# Nanobody design against a bacterial MoaD/ThiS family protein

Target, a bacterial MoaD/ThiS family protein (possibly one domain of it): MKVIVESNLHISTLFEPPMEVELEGDGSLQSLLARLNERCRSIRFLEGGSVGDDVHEIVVNGQDLFSMPQGLDTPLREGDRVKVEVYMDPLGGG

Starting nanobody, numbered sequentially along the chain: QVQLVESGGGLVQAGGSLRLSCTASGRTSSIKVVAWFRQAPGKERDRVSAIRLSGPETWYHDSVKGRFTISRDNAKNTVYLQMNSLKPEDTAVYYCAAAKYYGAGGPSDYNYWGQGTQVTVSS

Modelled complex:
Amino acid sequence: MKVIVESNLHISTLFEPPMEVELEGDGSLQSLLARLNERCRSIRFLEGGSVGDDVHEIVVNGQDLFSMPQGLDTPLREGDRVKVEVYMDPLGGG
Amino acid sequence: QVQLVESGGGLVQAGGSLRLSCTASGRTSSIKVVAWFRQAPGKERDRVSAIRLSGPETWYHDSVKGRFTISRDNAKNTVYLQMNSLKPEDTAVYYCAAAKYYGAGGPSDYNYWGQGTQVTVSS
Repeated sequence: MKVIVESNLHISTLFEPPMEVELEGDGSLQSLLARLNERCRSIRFLEGGSVGDDVHEIVVNGQDLFSMPQGLDTPLREGDRVKVEVYMDPLGGG
Repeated sequence: QVQLVESGGGLVQAGGSLRLSCTASGRTSSIKVVAWFRQAPGKERDRVSAIRLSGPETWYHDSVKGRFTISRDNAKNTVYLQMNSLKPEDTAVYYCAAAKYYGAGGPSDYNYWGQGTQVTVSS
């Protein structure tokens, strides 16, 4: 199945939202984050089965993940829009 | 390491109220979301309510909206669940859970769990 990924992250040739991402396996949000790790290795979308430290916000079809009781196990469907915002300017850096 | 301790459970008549407390200790600065889950015998754990610790956002399961209120006291590292108009169907072990990711939703998203406190609502 294919989903549409939106983000504040843009890296020419590697990560150019909005973009279609093909999902295989169980089609879960966790599977999507793993697929994004493969596409852009400089960002930790998924770490050890959990949301990676670089991720600020995840929104599925306009719904914040906080409002979704299945969390990362949420099944995605063909044409779903998933926004993954990342930290761009961390305040604790030097 | 974060430890969560629940209190305030017990036996109450239908229509009554209870207030659950969840106090966190240890390295609590990493905690972004606290939620209450409940598990009735033979059923899976379901999220009852959740609160973000750094913003105004709360969440309630439809079965408890209007009856339960989640709140926090950051100075005491404590989250409360005020349960009003209790029904026999609310009988369960209630667990406090905490997550490092501020968008935590389902149970696998939560990093730390309390031991649970029994709530029993009699007719």

All structures and binding effects described here were computed, and none was measured.

## 1. Y101E

Y101E, in the nanobody's CDR3, was predicted to diminish binding. The swap traded an aromatic ring for a negative charge, but neither the starting design nor the mutant could be placed reliably on the target, so no contact explained the drop.

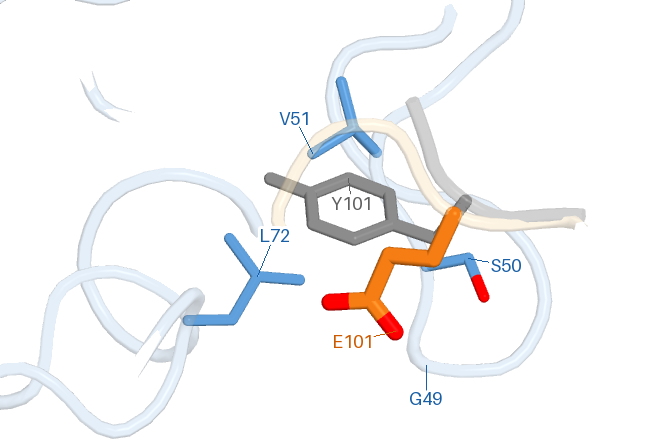
Y101E with the old binder laid onto the new pose, showing the old side chain in gray, the new one in orange and target Gly49, Ser50, Val51 and Leu72 in blue. Each close-up shows one of several predicted models, with close polar atoms joined by dashes; the text goes by what most predictions agree on, which may be fewer bonds.

## 2. T58I

T58I, in CDR2, left predicted binding about the same. Replacing a small polar side chain with a hydrophobic one left the pose uncertain, and the swap was not kept.

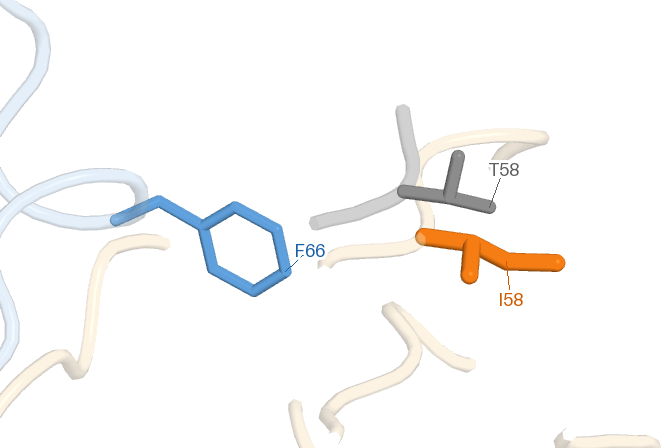
T58I beside target Phe66.

## 3. Y101A

The predicted effect of Y101A was negative. Again there was no dependable pose to inspect. Since both glutamate and alanine fared worse than tyrosine, the common cause was probably the loss of its large side chain.

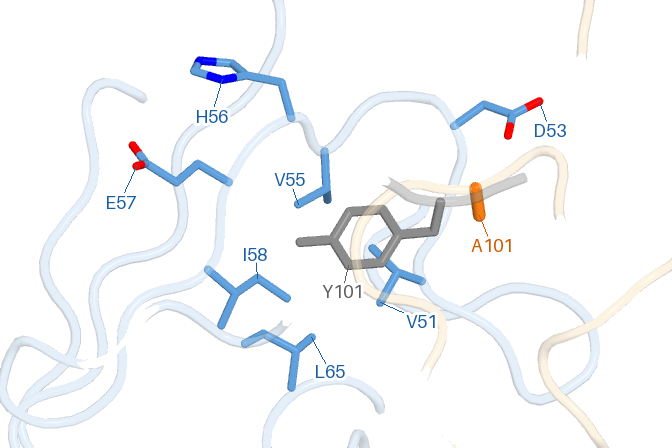
Y101A with target residues including Val51, His56 and Leu65.

## 4. Y102P

Y102P, in CDR3, made little difference to predicted binding. Proline removed a ring hydroxyl and restricted the backbone, but the binding mode stayed unresolved. The starting design remained the parent sequence.

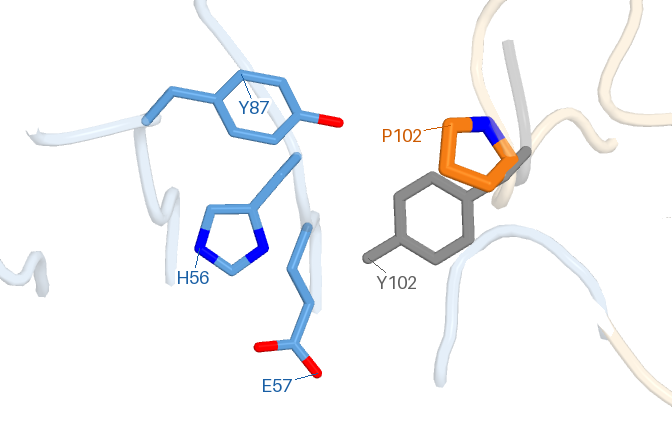
Y102P with target His56, Glu57 and Tyr87.

## 5. D109E

D109E, in CDR3, was predicted to boost binding greatly. A well-defined complex appeared, in which Glu109 rested against the target's Gly71 and Leu72 and hydrogen-bonded to the Leu72 backbone. The charge was unchanged, so the extra methylene probably let the carboxylate reach a loop that aspartate could not. This mutant became the parent sequence.

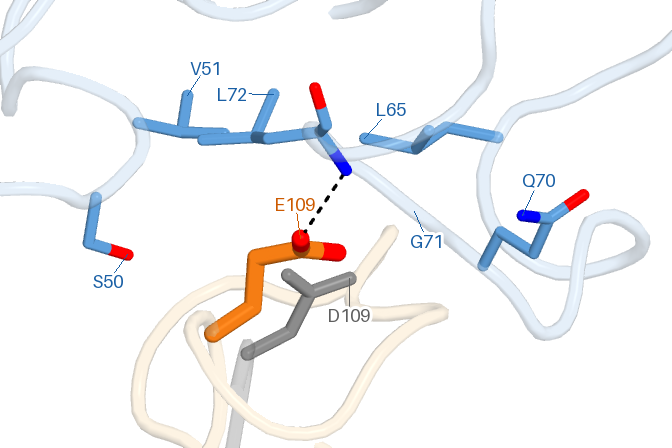
D109E with target residues including Gln70, Gly71 and Leu72.

## 6. L53F

For L53F, in CDR2, the predicted effect was negative. Neither side chain made lasting contact with the target, but the interface shifted elsewhere. The binder's Glu57 came to lie against target Phe66, while three hydrogen bonds to the target's backbone disappeared: from Trp59 to Ser67, and from both Tyr101 and Tyr102 to His56. Those losses plausibly outweighed the new packing.

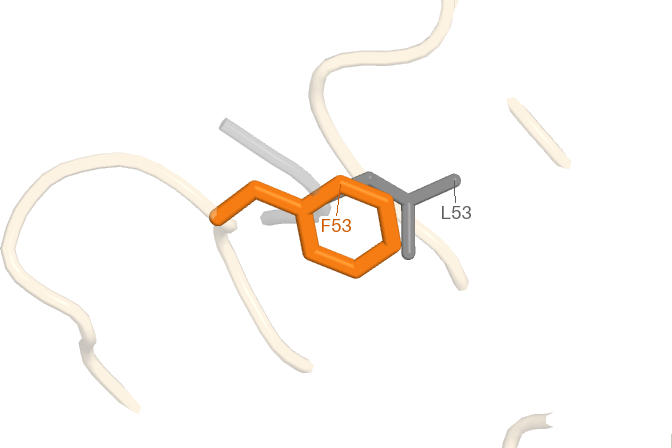
L53F, with no target residue close enough to be drawn.

## 7. Y102E

Y102E was predicted to diminish binding. Tyr102 had packed against target His56 and hydrogen-bonded to its backbone, whereas glutamate only grazed target Phe66. The neighbouring binder residue Tyr101 also lost its packing and hydrogen bond with His56. A flexible, charged side chain apparently could not hold this part of CDR3 against the target's strand as the ring had.

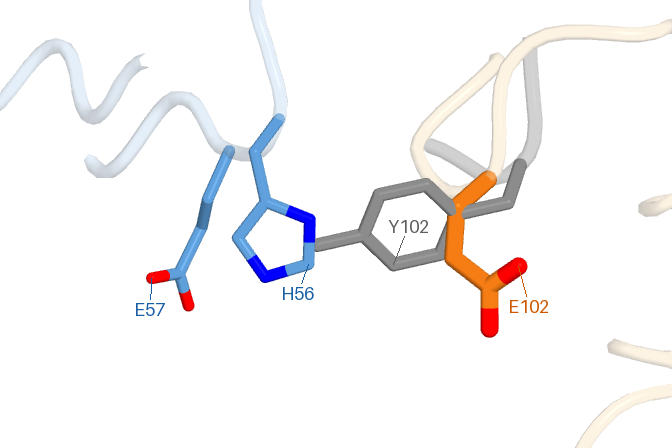
Y102E with target His56 and Glu57.

## 8. A104V/G106D/P107I

The CDR3 swaps A104V/G106D/P107I had a strongly negative predicted effect. In the parent sequence, Ala104 had brushed target Phe66, Gly106 the loop from Met68 to Gly71, and Pro107 the target's Pro69. The mutant had no reliable pose. Larger side chains may have crowded this close approach or reshaped CDR3, though the three effects could not be separated.

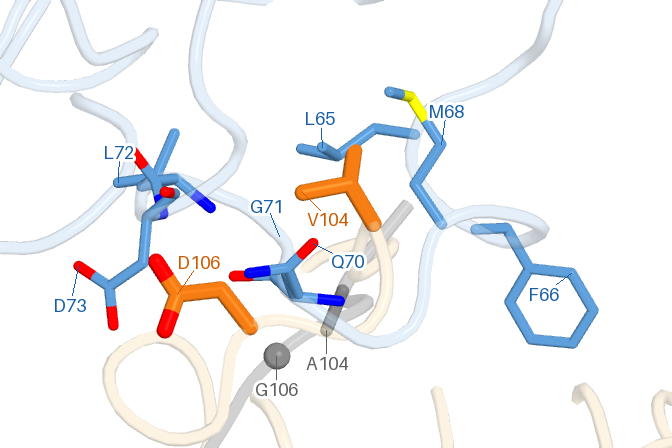
A104V and G106D, laid onto the earlier design's pose, with target residues including Phe66, Met68 and Gly71.

## 9. A104M/G106T/E109N

Predicted binding fell sharply with A104M/G106T/E109N, and the complex was no longer well defined. Two small CDR3 residues that had lightly touched the target grew, while Glu109, which had bonded to the backbone of target Leu72, gave way to a shorter, neutral amide. Crowding, the loss of that anchor or both could have been responsible.

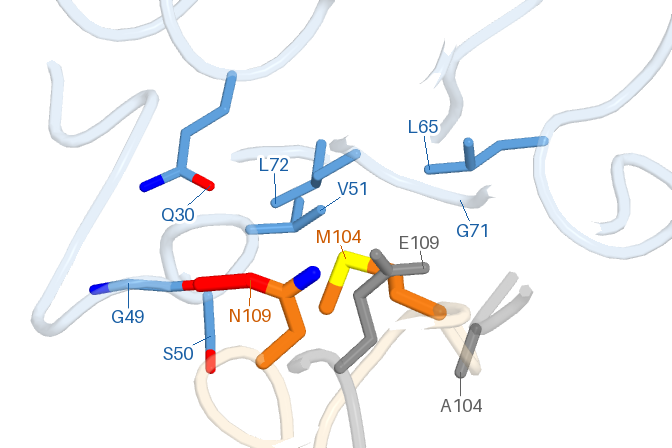
E109N and A104M with target residues including Leu65, Gly71 and Leu72.

## 10. K100T/Y102H/N111D

Together, the CDR3 swaps K100T/Y102H/N111D were predicted to boost binding. His102 retained the hydrogen bond to the backbone of target His56, though not tyrosine's packing there. Positions 100 and 111 had no persistent contact with the target before or after, and their swaps made the loop more negative. The contacts did not explain the gain or single out one swap. All three were carried into the new parent sequence.

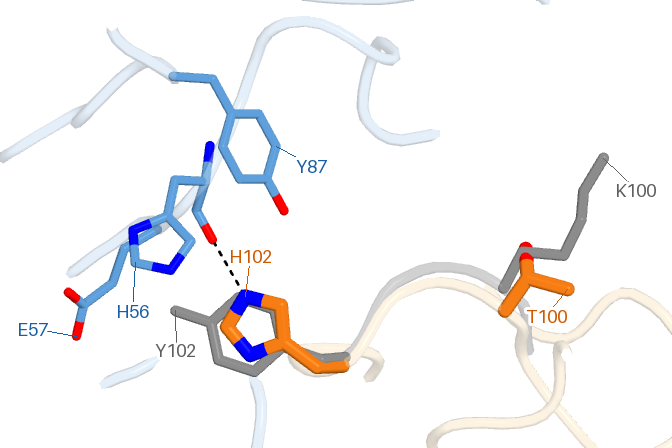
Y102H and K100T with target His56, Glu57 and Tyr87.

## 11. G103V

G103V, in CDR3, was predicted to diminish binding severely. Gly103 had formed a backbone-to-backbone hydrogen bond with target Phe66, and with valine no dependable pose remained. The bond itself required no side chain, but it probably relied on the close approach or backbone angles that glycine allows.

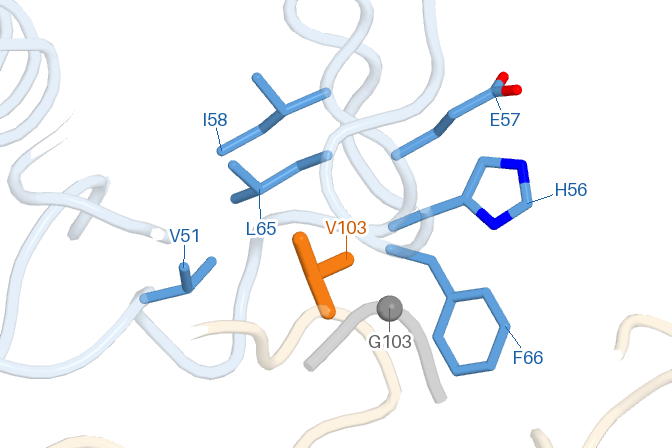
G103V with target residues including His56, Leu65 and Phe66.

## 12. G105Y

The predicted effect of G105Y, also in CDR3, was strongly negative. Gly105 had lightly touched target Leu65, Phe66, Met68, Pro69 and Gly71, and the mutant could not be docked with confidence. So many near neighbours suggested a snug site with no room for a ring.

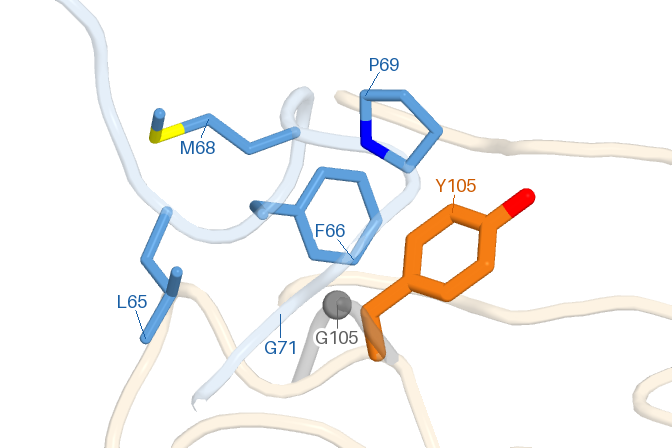
G105Y with target Leu65, Phe66, Met68, Pro69 and Gly71.

## 13. V34M/H102Y/E109D

V34M/H102Y/E109D brought a large drop in predicted binding. The pose became uncertain. Val34, in CDR1, had made no regular target contact, and tyrosine at 102 had already supported a defined complex in mutant 5. The likeliest cause was therefore the return to the shorter Asp109, giving up glutamate's hold on target Gly71 and Leu72, although this mutant did not isolate it.

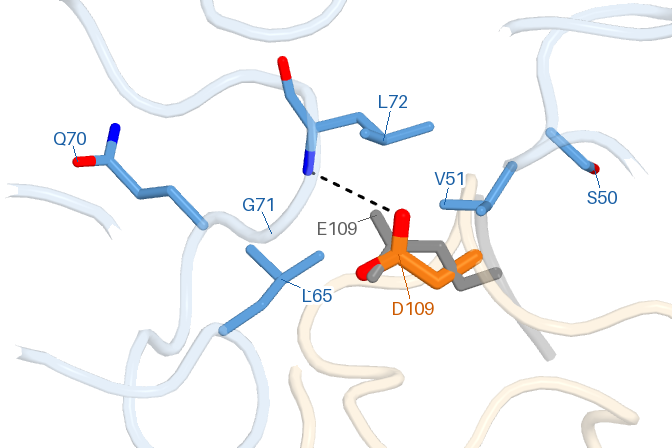
E109D with target residues including Gln70, Gly71 and Leu72.

## 14. E109I

E109I was predicted to diminish binding greatly, and no reliable pose survived. Isoleucine offered hydrophobic surface, but its side chain could not replace glutamate's hydrogen bond to the backbone of target Leu72. Taken with the aspartate and asparagine mutants, this suggested that the site needed both reach and a polar tip.

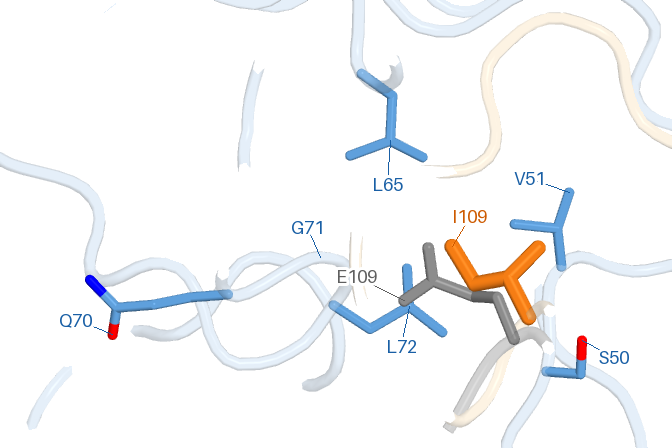
E109I with target residues including Leu65, Gly71 and Leu72.

## 15. L53F

L53F, now made on the parent sequence from mutant 10, had a positive predicted effect. Position 53 still made no lasting target contact. As in mutant 6, the binder's Glu57 gained packing against target Phe66, but this time no hydrogen bonds were lost. That may explain the different result, even though Glu57 also came near the like-charged target Asp64. The swap was kept, and its indirect effect appeared to depend on the CDR3 sequence.

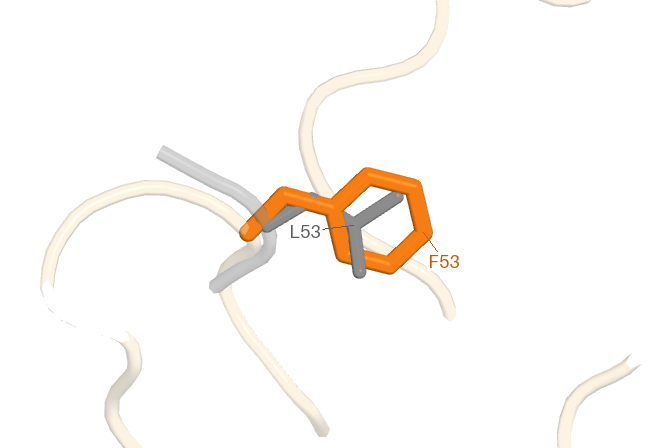
L53F, with no target residue near enough to show.

## 16. A104V

On its own, A104V was predicted to diminish binding sharply. Ala104 had only skimmed target Phe66, yet two added methyl groups left the complex without a dependable pose. As valine and methionine had also featured in the steep drops of mutants 8 and 9, this position probably lacked space for a larger side chain or needed a small one to shape the loop.

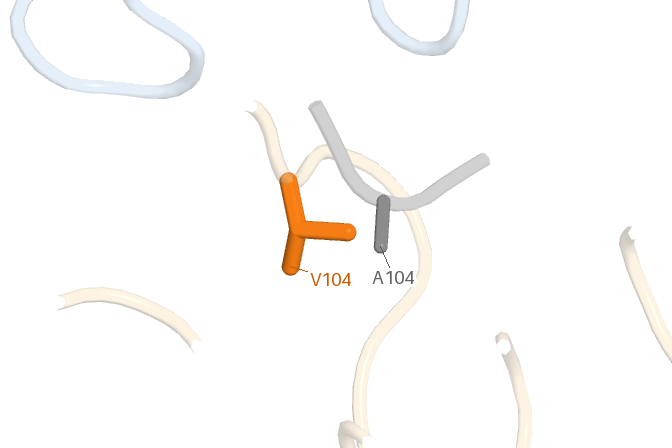
A104V, with no target residue within drawing range.

## What the predictions favor for this target

The best design was mutant 15, carrying L53F/K100T/Y102H/D109E/N111D. It had a confidently modelled interface and far better predicted binding than the start.

Final sequence: QVQLVESGGGLVQAGGSLRLSCTASGRTSSIKVVAWFRQAPGKERDRVSAIRFSGPETWYHDSVKGRFTISRDNAKNTVYLQMNSLKPEDTAVYYCAAATYHGAGGPSEYDYWGQGTQVTVSS

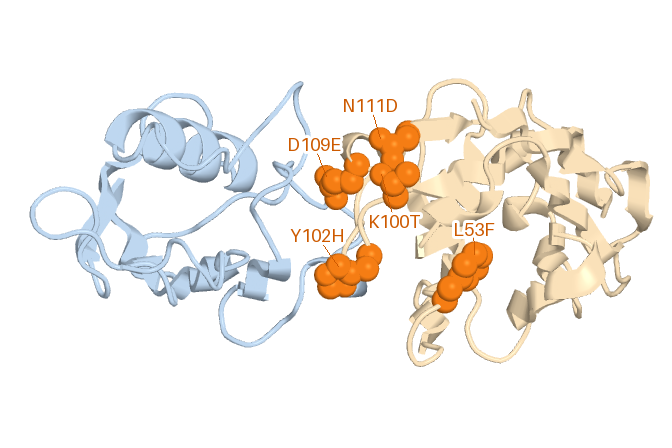
The final complex, with the target in pale blue, the binder in pale orange and side chains that differ from the start as orange spheres.

The modelled interface centred on target Phe66, which was surrounded by the binder's Val33, Ala50, Arg52, Glu57 and Trp59. The binder's Arg52 also formed a salt bridge with target Asp64, and its Arg47 and Trp59 packed against target Pro69. None of these binder positions was varied, so their roles rest on the model alone.

The predictions favor a binder that combines this packing with hydrogen bonds to the target's backbone: Arg47 and Gly103 to Phe66, Trp59 to Ser67, Tyr101 and His102 to His56, and Glu109 to Leu72. The clearest preference is for a long, polar glutamate at binder position 109. Position 101 favors tyrosine, which packs on target Val51 and His56, and position 102 suits a hydrogen-bonding ring such as histidine or tyrosine. Positions 103 to 105 favor the small Gly-Ala-Gly run.

The predictions argue against added bulk in that run, a shorter or hydrophobic residue at 109, loss of the ring at 101 and glutamate at 102. Changes at 106 and 107 appeared only in unfavorable combinations and deserve caution. Phenylalanine at 53 is favored only alongside K100T/Y102H/N111D, so a swap away from the interface is worth retesting when the parent sequence changes.